The binder covered a long, mostly helical face of Mediator of RNA polymerase II transcription subunit 22 from Theileria. Two stretches of target helix formed this surface, with aliphatic and aromatic side chains along the middle and polar ones toward the ends. The starting design was a 68-residue minibinder of three helices.

Target sequence: MDFEEERVGIHRAINTHAKRIITSYYSVLESCQIDPQKDSLLCSQVENFQIKLHVDSFLHSCRSLYAIASDLSINSLLHSPEAEIEERKKREAEVAKNIHHLRNESKLMDDVISSISNS

Starting design: MSYLEVNIEAHEEMIEALEELREANPEIKEQISELISIAKSGLKYLKNPDDPSLYREAIRLIKEFLNQ

In silico complex, binder last:
């Protein structure tokens, strides 16, 4: 396995996880909007439980991101840069291609966000 | 505890977790700082819930992050 290919895969996973975290946070923020029905004691208790579940999911995603970021640091320490210069030019082209693919996935999430915004 | 107070506490907990994550992971510091900024903008809205422009600002930051 190529060292640079592993690093690009780790960065892609980090970006994907960060976007998932923010999408989950949007759900938390939407739950935070003030609503007269949510001020009832019973509704407030149910809504408070739902917020705690969303926060737990958010924190779990942060722990997953931490594990992925730790893999990136270990990858940098374990892989010497001996072949890195020769592979860098190839990886610049591969990174541009991967950025294009990740932008397409982000546009799928944009469609969801846009429908929420335009409602 | 009121609905608003629970949400404020939840945001403070999430921000603290993100700050710890940022300190431990310098390679992704910039990405984590953006997440913290978004969560802090949401917290600002919760502390001033009568100002709908603060909610719209938090939503704008979320959309901006997801469009990168």

The binder's first helix ran from target E47 past F58 to Y66, while its second and third lay against target I22, Y25 and Y26. All structures and binding effects described here were predicted by computation, and none was measured in a laboratory. Each trial was made on the best design so far, the current lead, and edits always name binder residues.

## Trial 1: M1S

M1S replaced the binder's first residue, which had no steady contact with the target. The edit was predicted to stabilize the complex and was kept. The serine made no lasting contact either. Binder A39 picked up packing against target Y25, but the contacts did not clearly explain the gain.

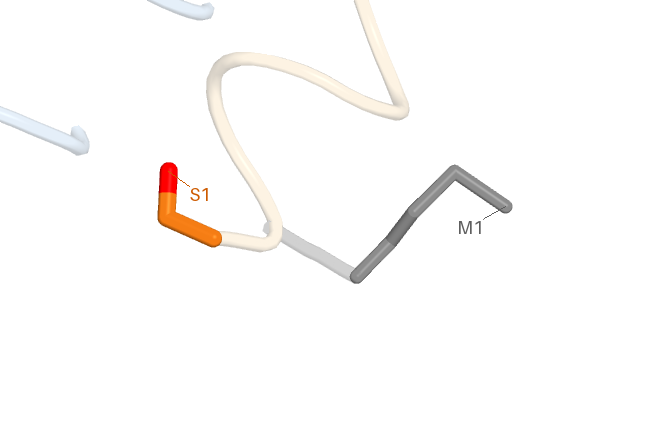
M1S, with no target residue near enough to draw; in the close-ups, old side chains are gray, new ones orange and target residues blue. Only one of the repeated predictions is pictured each time, with dashes for its possible hydrogen bonds; the text counts only contacts that most of the models share.

## Trial 2: Q31F

Binder Q31, in the second helix, only grazed target I14 and N15. Changing it to phenylalanine gave a poorer predicted binder, and the current lead stayed. The variant could not be placed reliably on the target; perhaps a rigid ring was too bulky here.

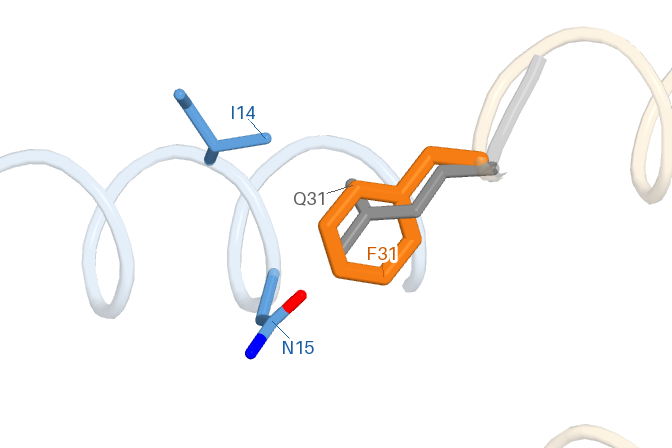
Q31F laid onto the earlier pose, beside target I14 and N15.

## Trial 3: Y3K

Y3K altered a first-helix tyrosine that hydrogen-bonded to the backbone of target S31 and lay against E47 and I51. By the model, this design was far more likely to bind, and it became the current lead. The lysine formed a salt bridge with target E47, and binder A39 gained a backbone hydrogen bond to target Y25. A positive charge probably suited this acidic spot better than an aromatic ring.

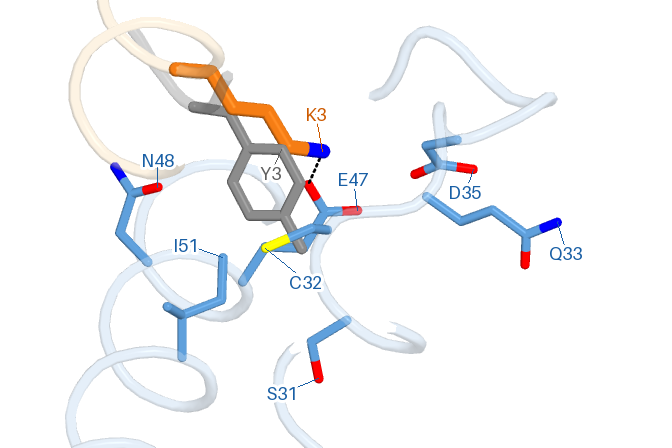
Y3K among target S31, C32, E47, N48 and I51.

## Trial 4: I59A

In the third helix, I59A shortened a side chain that rested on target Y26. It was predicted to destabilize the complex and was dropped. Alanine scarcely reached target Y26 and L29, and binder K63 lost its contacts with target I116 and S119. The position seemed to need a longer nonpolar side chain.

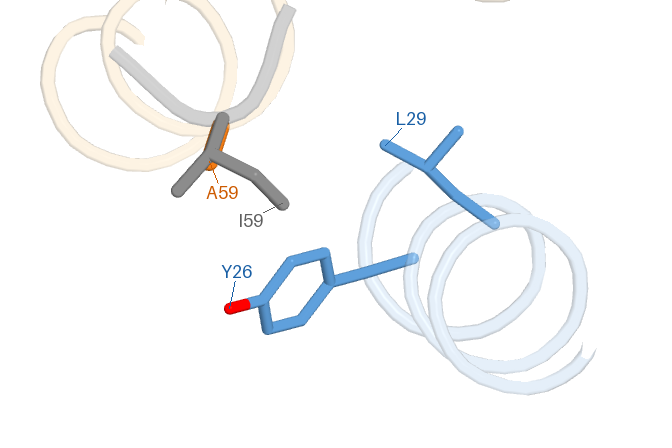
I59A beside target Y26 and L29.

## Trial 5: K3N

K3N exchanged the lysine paired with target E47 for a shorter, neutral amide. The result was a much poorer predicted binder, so lysine stayed. Asparagine touched target S44 and made no salt bridge. Together with the tyrosine comparison, this suggested that charge and reach mattered here, beyond simple polarity.

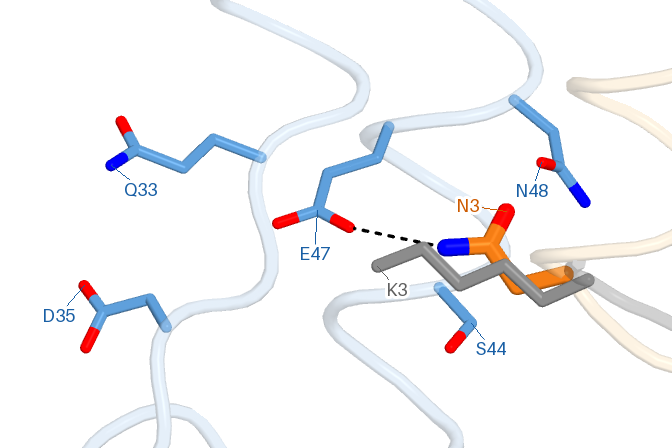
K3N near target S44, E47 and N48.

## Trial 6: E27D/L43Q/F65R/Q68L

Binder E27 had brushed target L72 and S73, and L43 had brushed target Y25. Binder F65 sat against target A18, K19 and I22, while the backbone of Q68 hydrogen-bonded to K19. Together, the four edits were predicted to destabilize the complex greatly and were discarded.

The binder shifted, leaving D27, Q43 and R65 without steady partners and L68 on target Y26. Binder H11 also lost its hold on target Y25. Replacing a well-packed ring with a positive charge near target K19 was a plausible cause, though no edit was tested alone.

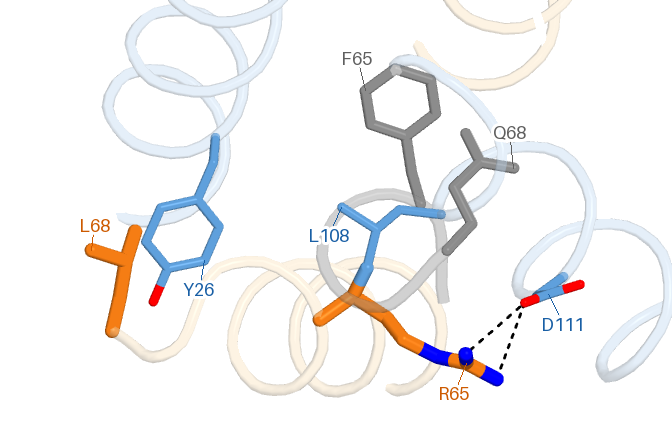
F65R and Q68L with target Y26, L108 and D111, the old binder laid onto the new pose.

## Trial 7: L21F

L21F enlarged a first-helix residue nestled against target L65 and Y66. The variant was less likely to bind, by the model, and was not kept. The ring lay instead against target L59, C62 and R63, while binder A24 lost target Y66 and binder I28 lost target L65. Its bulk apparently disturbed the packing around it.

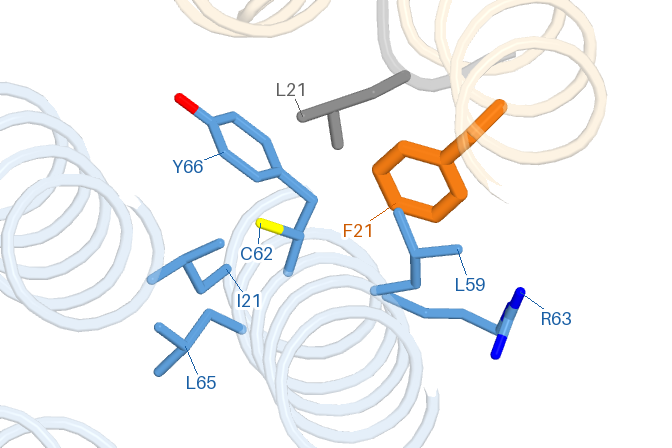
L21F among target L59, C62, R63, L65 and Y66.

## Trial 8: Y55A

Binder Y55, in the third helix, leaned on target L29 and Q33 and hydrogen-bonded to the latter. Cutting it back to alanine gave a far poorer predicted binder, and the tyrosine was retained. No dependable pose emerged, probably because a methyl group could supply neither the broad packing surface nor the hydrogen bond.

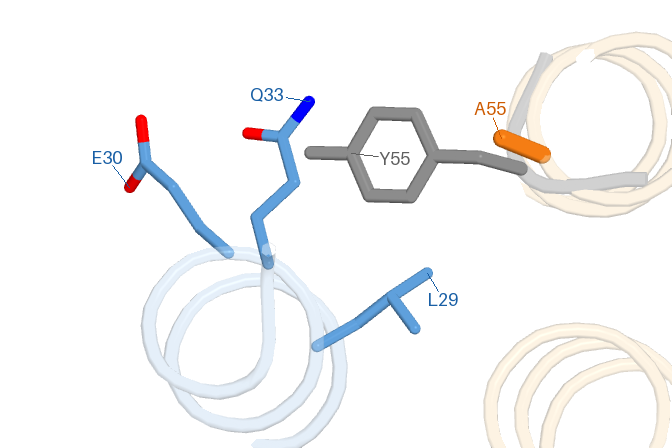
Y55A laid onto the earlier pose, near target L29, E30 and Q33.

## Trial 9: L18M/Y55G/A58G/K63R

Binder L18 had contacted target F58, Y55 had engaged target L29 and Q33, and A58 had just reached L29. Binder K63 touched target I116 and hydrogen-bonded to the S119 backbone. By the model, the combination was much less likely to bind, and it was set aside. Its placement was uncertain. Losing Y55 might have been enough, given the alanine result, and two glycines could also have loosened the third helix.

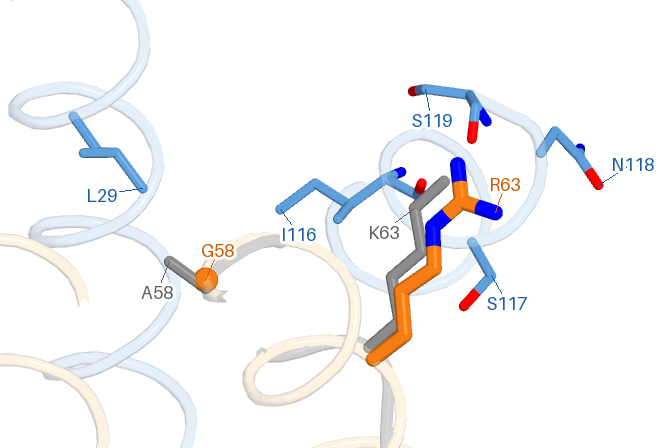
K63R and A58G laid onto the earlier pose, with target L29, I116 and S119.

## Trial 10: E13D/L18A/L35F/A58L

Binder L18 rested on target F58, and L35 on target A18, I21 and I22. The other two contacts were marginal, binder E13 with target V55 and L59, and binder A58 with target L29. A large destabilization of the complex was predicted, so the current lead stood. No convincing pose was found. Shrinking one packed leucine while enlarging another may have spoiled the fit, but the individual effects could not be separated.

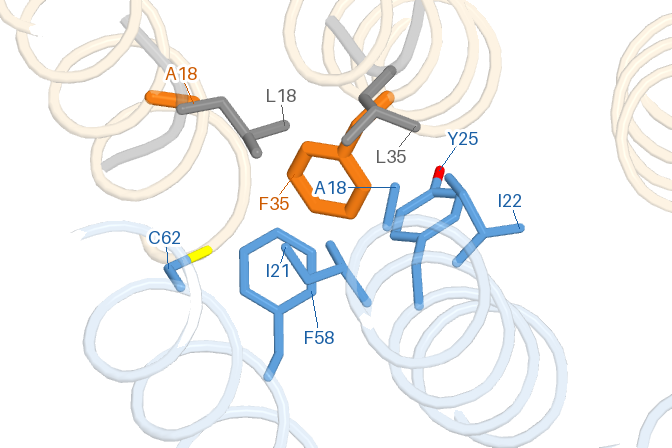
L35F and L18A laid onto the earlier pose, with target A18, I21, I22 and F58.

## Trial 11: I62S

I62S put a small polar residue in place of a third-helix isoleucine that contacted target I22, Y25 and Y26. This was a better predicted binder, and it took over as the current lead. Serine kept only the Y26 contact, and binder A39 lost its contacts with target Y25. Farther away, binder K3 added hydrogen bonds to the backbone of target S31 and Q33 and packed against C32. The smaller side chain may have let the binder settle differently, since the local contacts alone did not account for the gain.

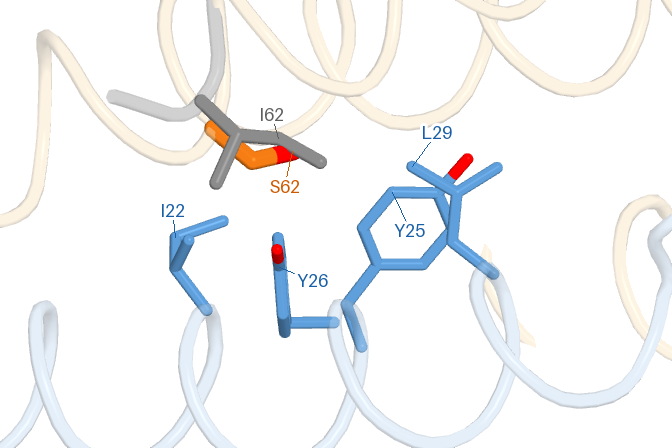
I62S beside target I22, Y25, Y26 and L29.

## Trial 12: I38M

Binder I38, in the second helix, lay against target I22 and Y25. Methionine at this position was predicted to destabilize the complex severely and was rejected. The new residue touched Y25 and made a backbone hydrogen bond to it, but lost I22. Binder L35, Y45 and Y55 also gave up contacts. Hydrophobicity alone was evidently insufficient, and isoleucine's branched shape probably mattered.

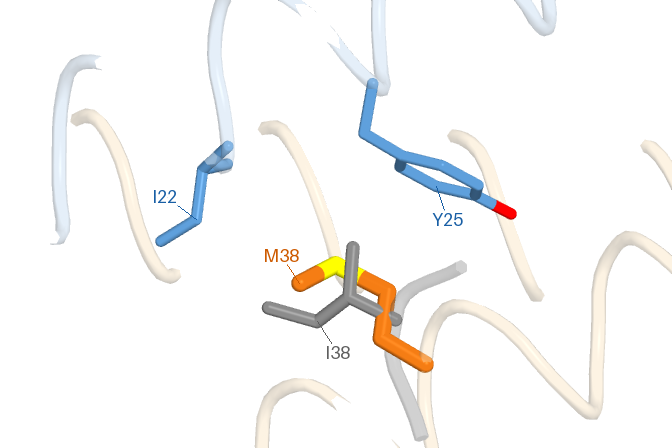
I38M with target I22 and Y25.

## Trial 13: L4E/L21T/N25Q/E27N

Binder L4 had packed against target I34, L21 against target L65 and Y66, and N25 against target A69. Binder E27 touched target S73 and hydrogen-bonded to S76. The edited design was a much poorer predicted binder and went no further. It had no trustworthy pose. Making two interface leucines polar could have removed useful hydrophobic packing, although any of the four edits might have contributed.

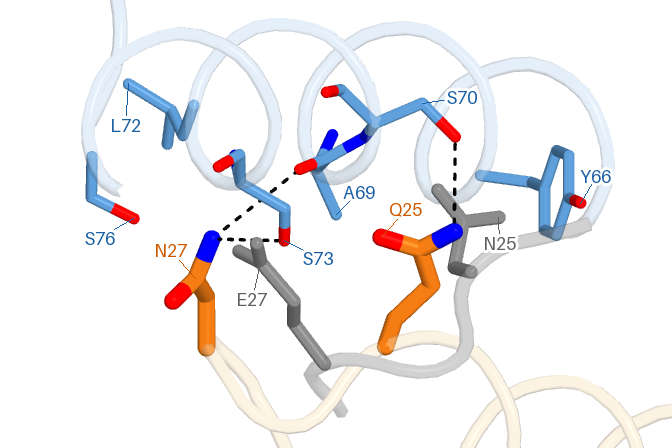
N25Q and E27N near target Y66, A69, S70, S73 and S76.

## Trial 14: N25Q

N25Q, now on its own, lengthened the loop residue touching target A69. By the model, the design was about as likely to bind as before, and the current lead was unchanged. Glutamine packed against target Y66 and A69 and hydrogen-bonded to S70 and the Y66 backbone. These extra contacts brought no clear benefit, perhaps because exposed hydrogen bonds compete with water. The preceding trial's loss therefore probably involved its other edits.

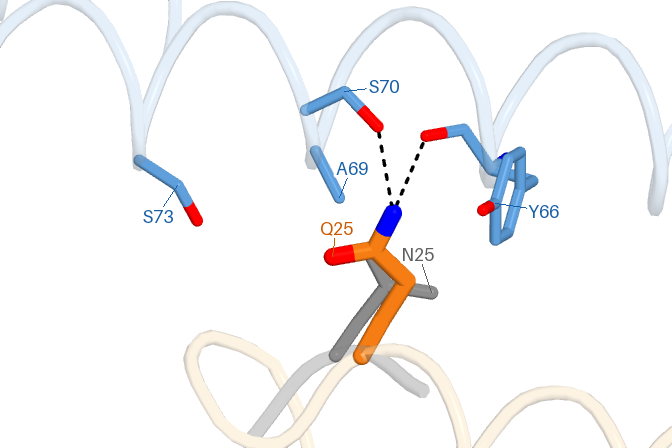
N25Q beside target Y66, A69, S70 and S73.

## Trial 15: I38T

I38T swapped the isoleucine on target I22 and Y25 for a smaller, polar residue that is also branched. The variant was far less likely to bind, by the model, and isoleucine stayed. Threonine held only Y25, the binder moved, and binder N25 and I28 lost contacts around target L65 and A69. Both replacements at position 38 had lost I22, suggesting a need for isoleucine's size, shape and nonpolar character together.

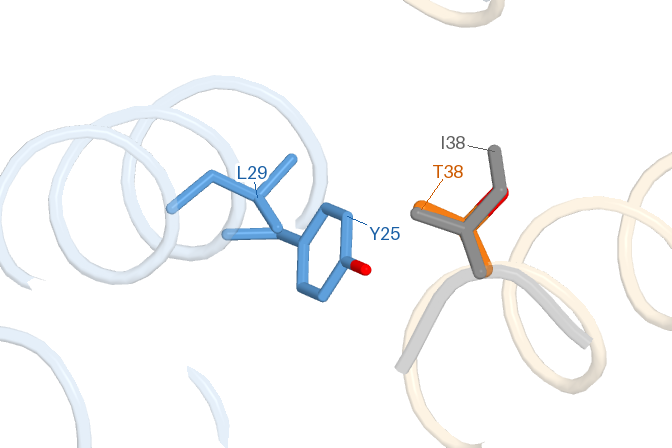
I38T with target Y25 and L29, the old binder laid onto the new pose.

## Trial 16: A39K

A39K introduced a long, charged side chain where a second-helix alanine lightly touched target Y25. The prediction was a strongly destabilized complex, and the edit was dropped. The binder could not be positioned with confidence. There was probably little room for lysine, or for its charge, beside this hydrophobic patch.

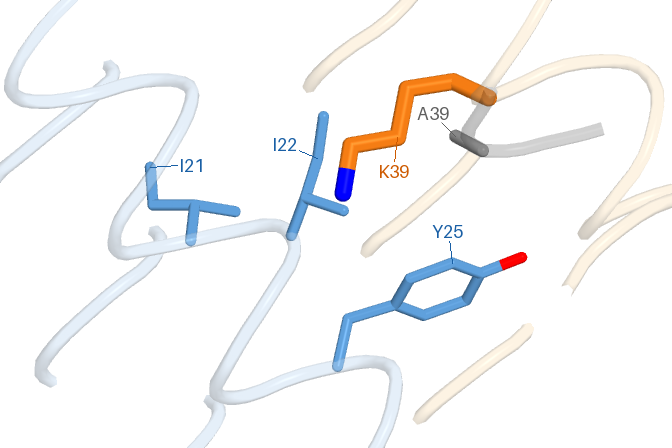
A39K near target I21, I22 and Y25.

## Trial 17: M14I/L18F/N25V/Y45L

Binder M14 had spanned target Y25, V28, V55 and F58, with L18 also on F58. Binder N25 touched target A69, and Y45 hydrogen-bonded to the backbone of target I34. These edits yielded a far poorer predicted binder and were not carried forward. The pose was unreliable. Reshaping two neighbors on target F58 may have caused crowding, and leucine lacks tyrosine's hydroxyl, but no single cause was isolated.

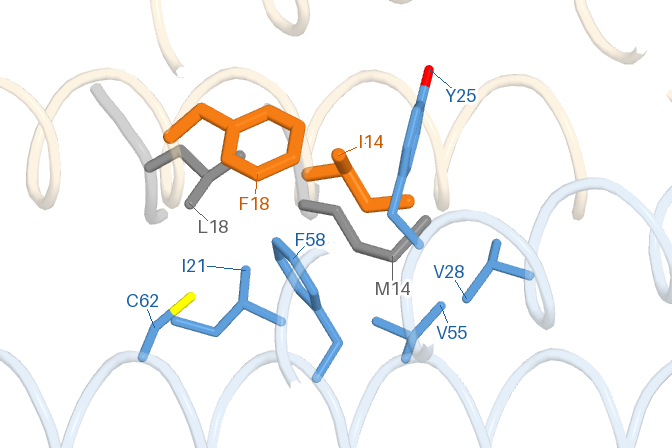
M14I and L18F among target Y25, V28, V55 and F58.

## Trial 18: N7A/N25Q/Q31I/I59M

Binder N7 lay on target C32, N25 on target A69, and I59 on target Y26 and L29, while Q31 had no steady partner. The set was predicted to stabilize the complex, and all four edits entered the current lead.

Binder A7 and M59 kept their predecessors' contacts, Q25 repeated those seen when it was tried alone, and I31 now packed against target A18. Binder S1 gained a backbone hydrogen bond to target N48, though a few contacts elsewhere were lost. Since N25Q alone had been neutral, the other edits probably contributed. The new hydrophobic contact at position 31 was one candidate, but it was never isolated.

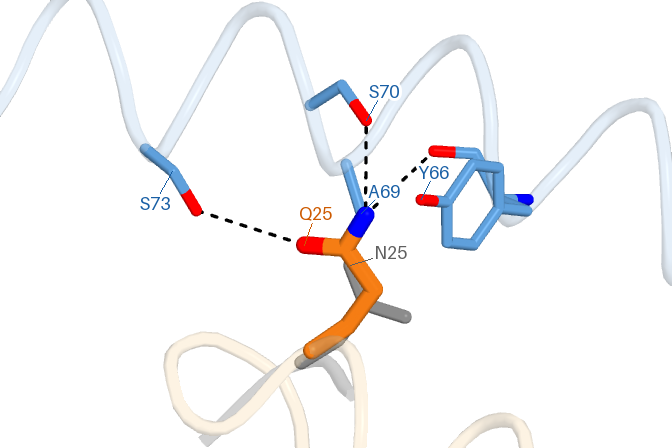
N25Q, one of the four edits, with target Y66, A69, S70 and S73.

## Trial 19: M14G

M14G removed the first-helix side chain that reached across target Y25, V28, V55 and F58. By the model, binding became much less likely, and methionine was retained. Glycine only skimmed target F58, L59 and C62, and binder S1, K3 and V6 lost contacts that new ones elsewhere did not appear to offset. The edit probably left a cavity in the middle of the interface and may have weakened the helix.

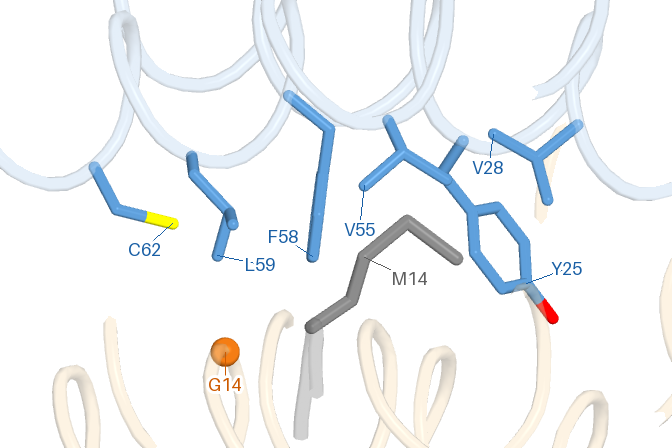
M14G among target Y25, V28, V55, F58, L59 and C62.

## The resulting design

The best design came from trial 18 and carried M1S/Y3K/N7A/N25Q/Q31I/I59M/I62S. It was a far better predicted binder than the starting design, with a confidently modelled interface.

Final design: SSKLEVAIEAHEEMIEALEELREAQPEIKEIISELISIAKSGLKYLKNPDDPSLYREAMRLSKEFLNQ

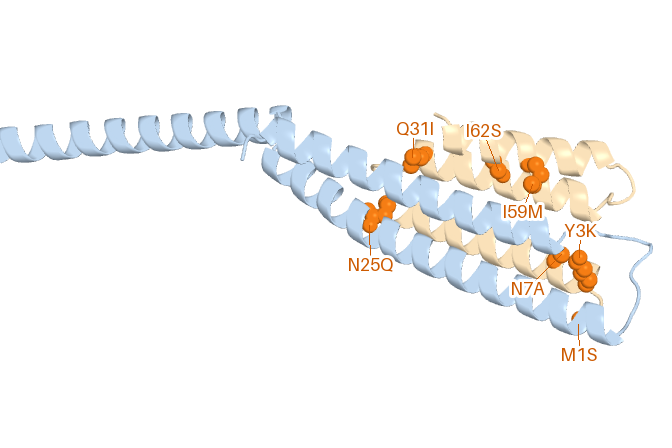
The whole final complex, with the target pale blue, the binder pale orange and the side chains that differ from the start as orange spheres.

## What this target wanted

The predictions favored a closely fitted hydrophobic center. This meant methionine at binder position 14 across target Y25, V28, V55 and F58, isoleucine at 38 on target I22 and Y25, and leucine rather than phenylalanine at 21 against target L65 and Y66. Binder H11, L18, L35 and F65 also lined the interface, though none was varied alone.

Toward one end, the model preferred lysine at binder position 3 to pair with target E47, and tyrosine at 55 against target L29 and Q33. Position 59 did best with a sizable nonpolar side chain on target Y26, while small residues suited 39 and 62. At position 31, isoleucine was accommodated as part of a set, whereas phenylalanine was disfavored.

The predictions argued against hollowing out positions 14, 55 or 59, reshaping 38, placing a long charged residue at 39, or removing the charge at 3. Extra contacts were not enough in themselves, since added hydrogen bonds in the loop left predicted binding about the same.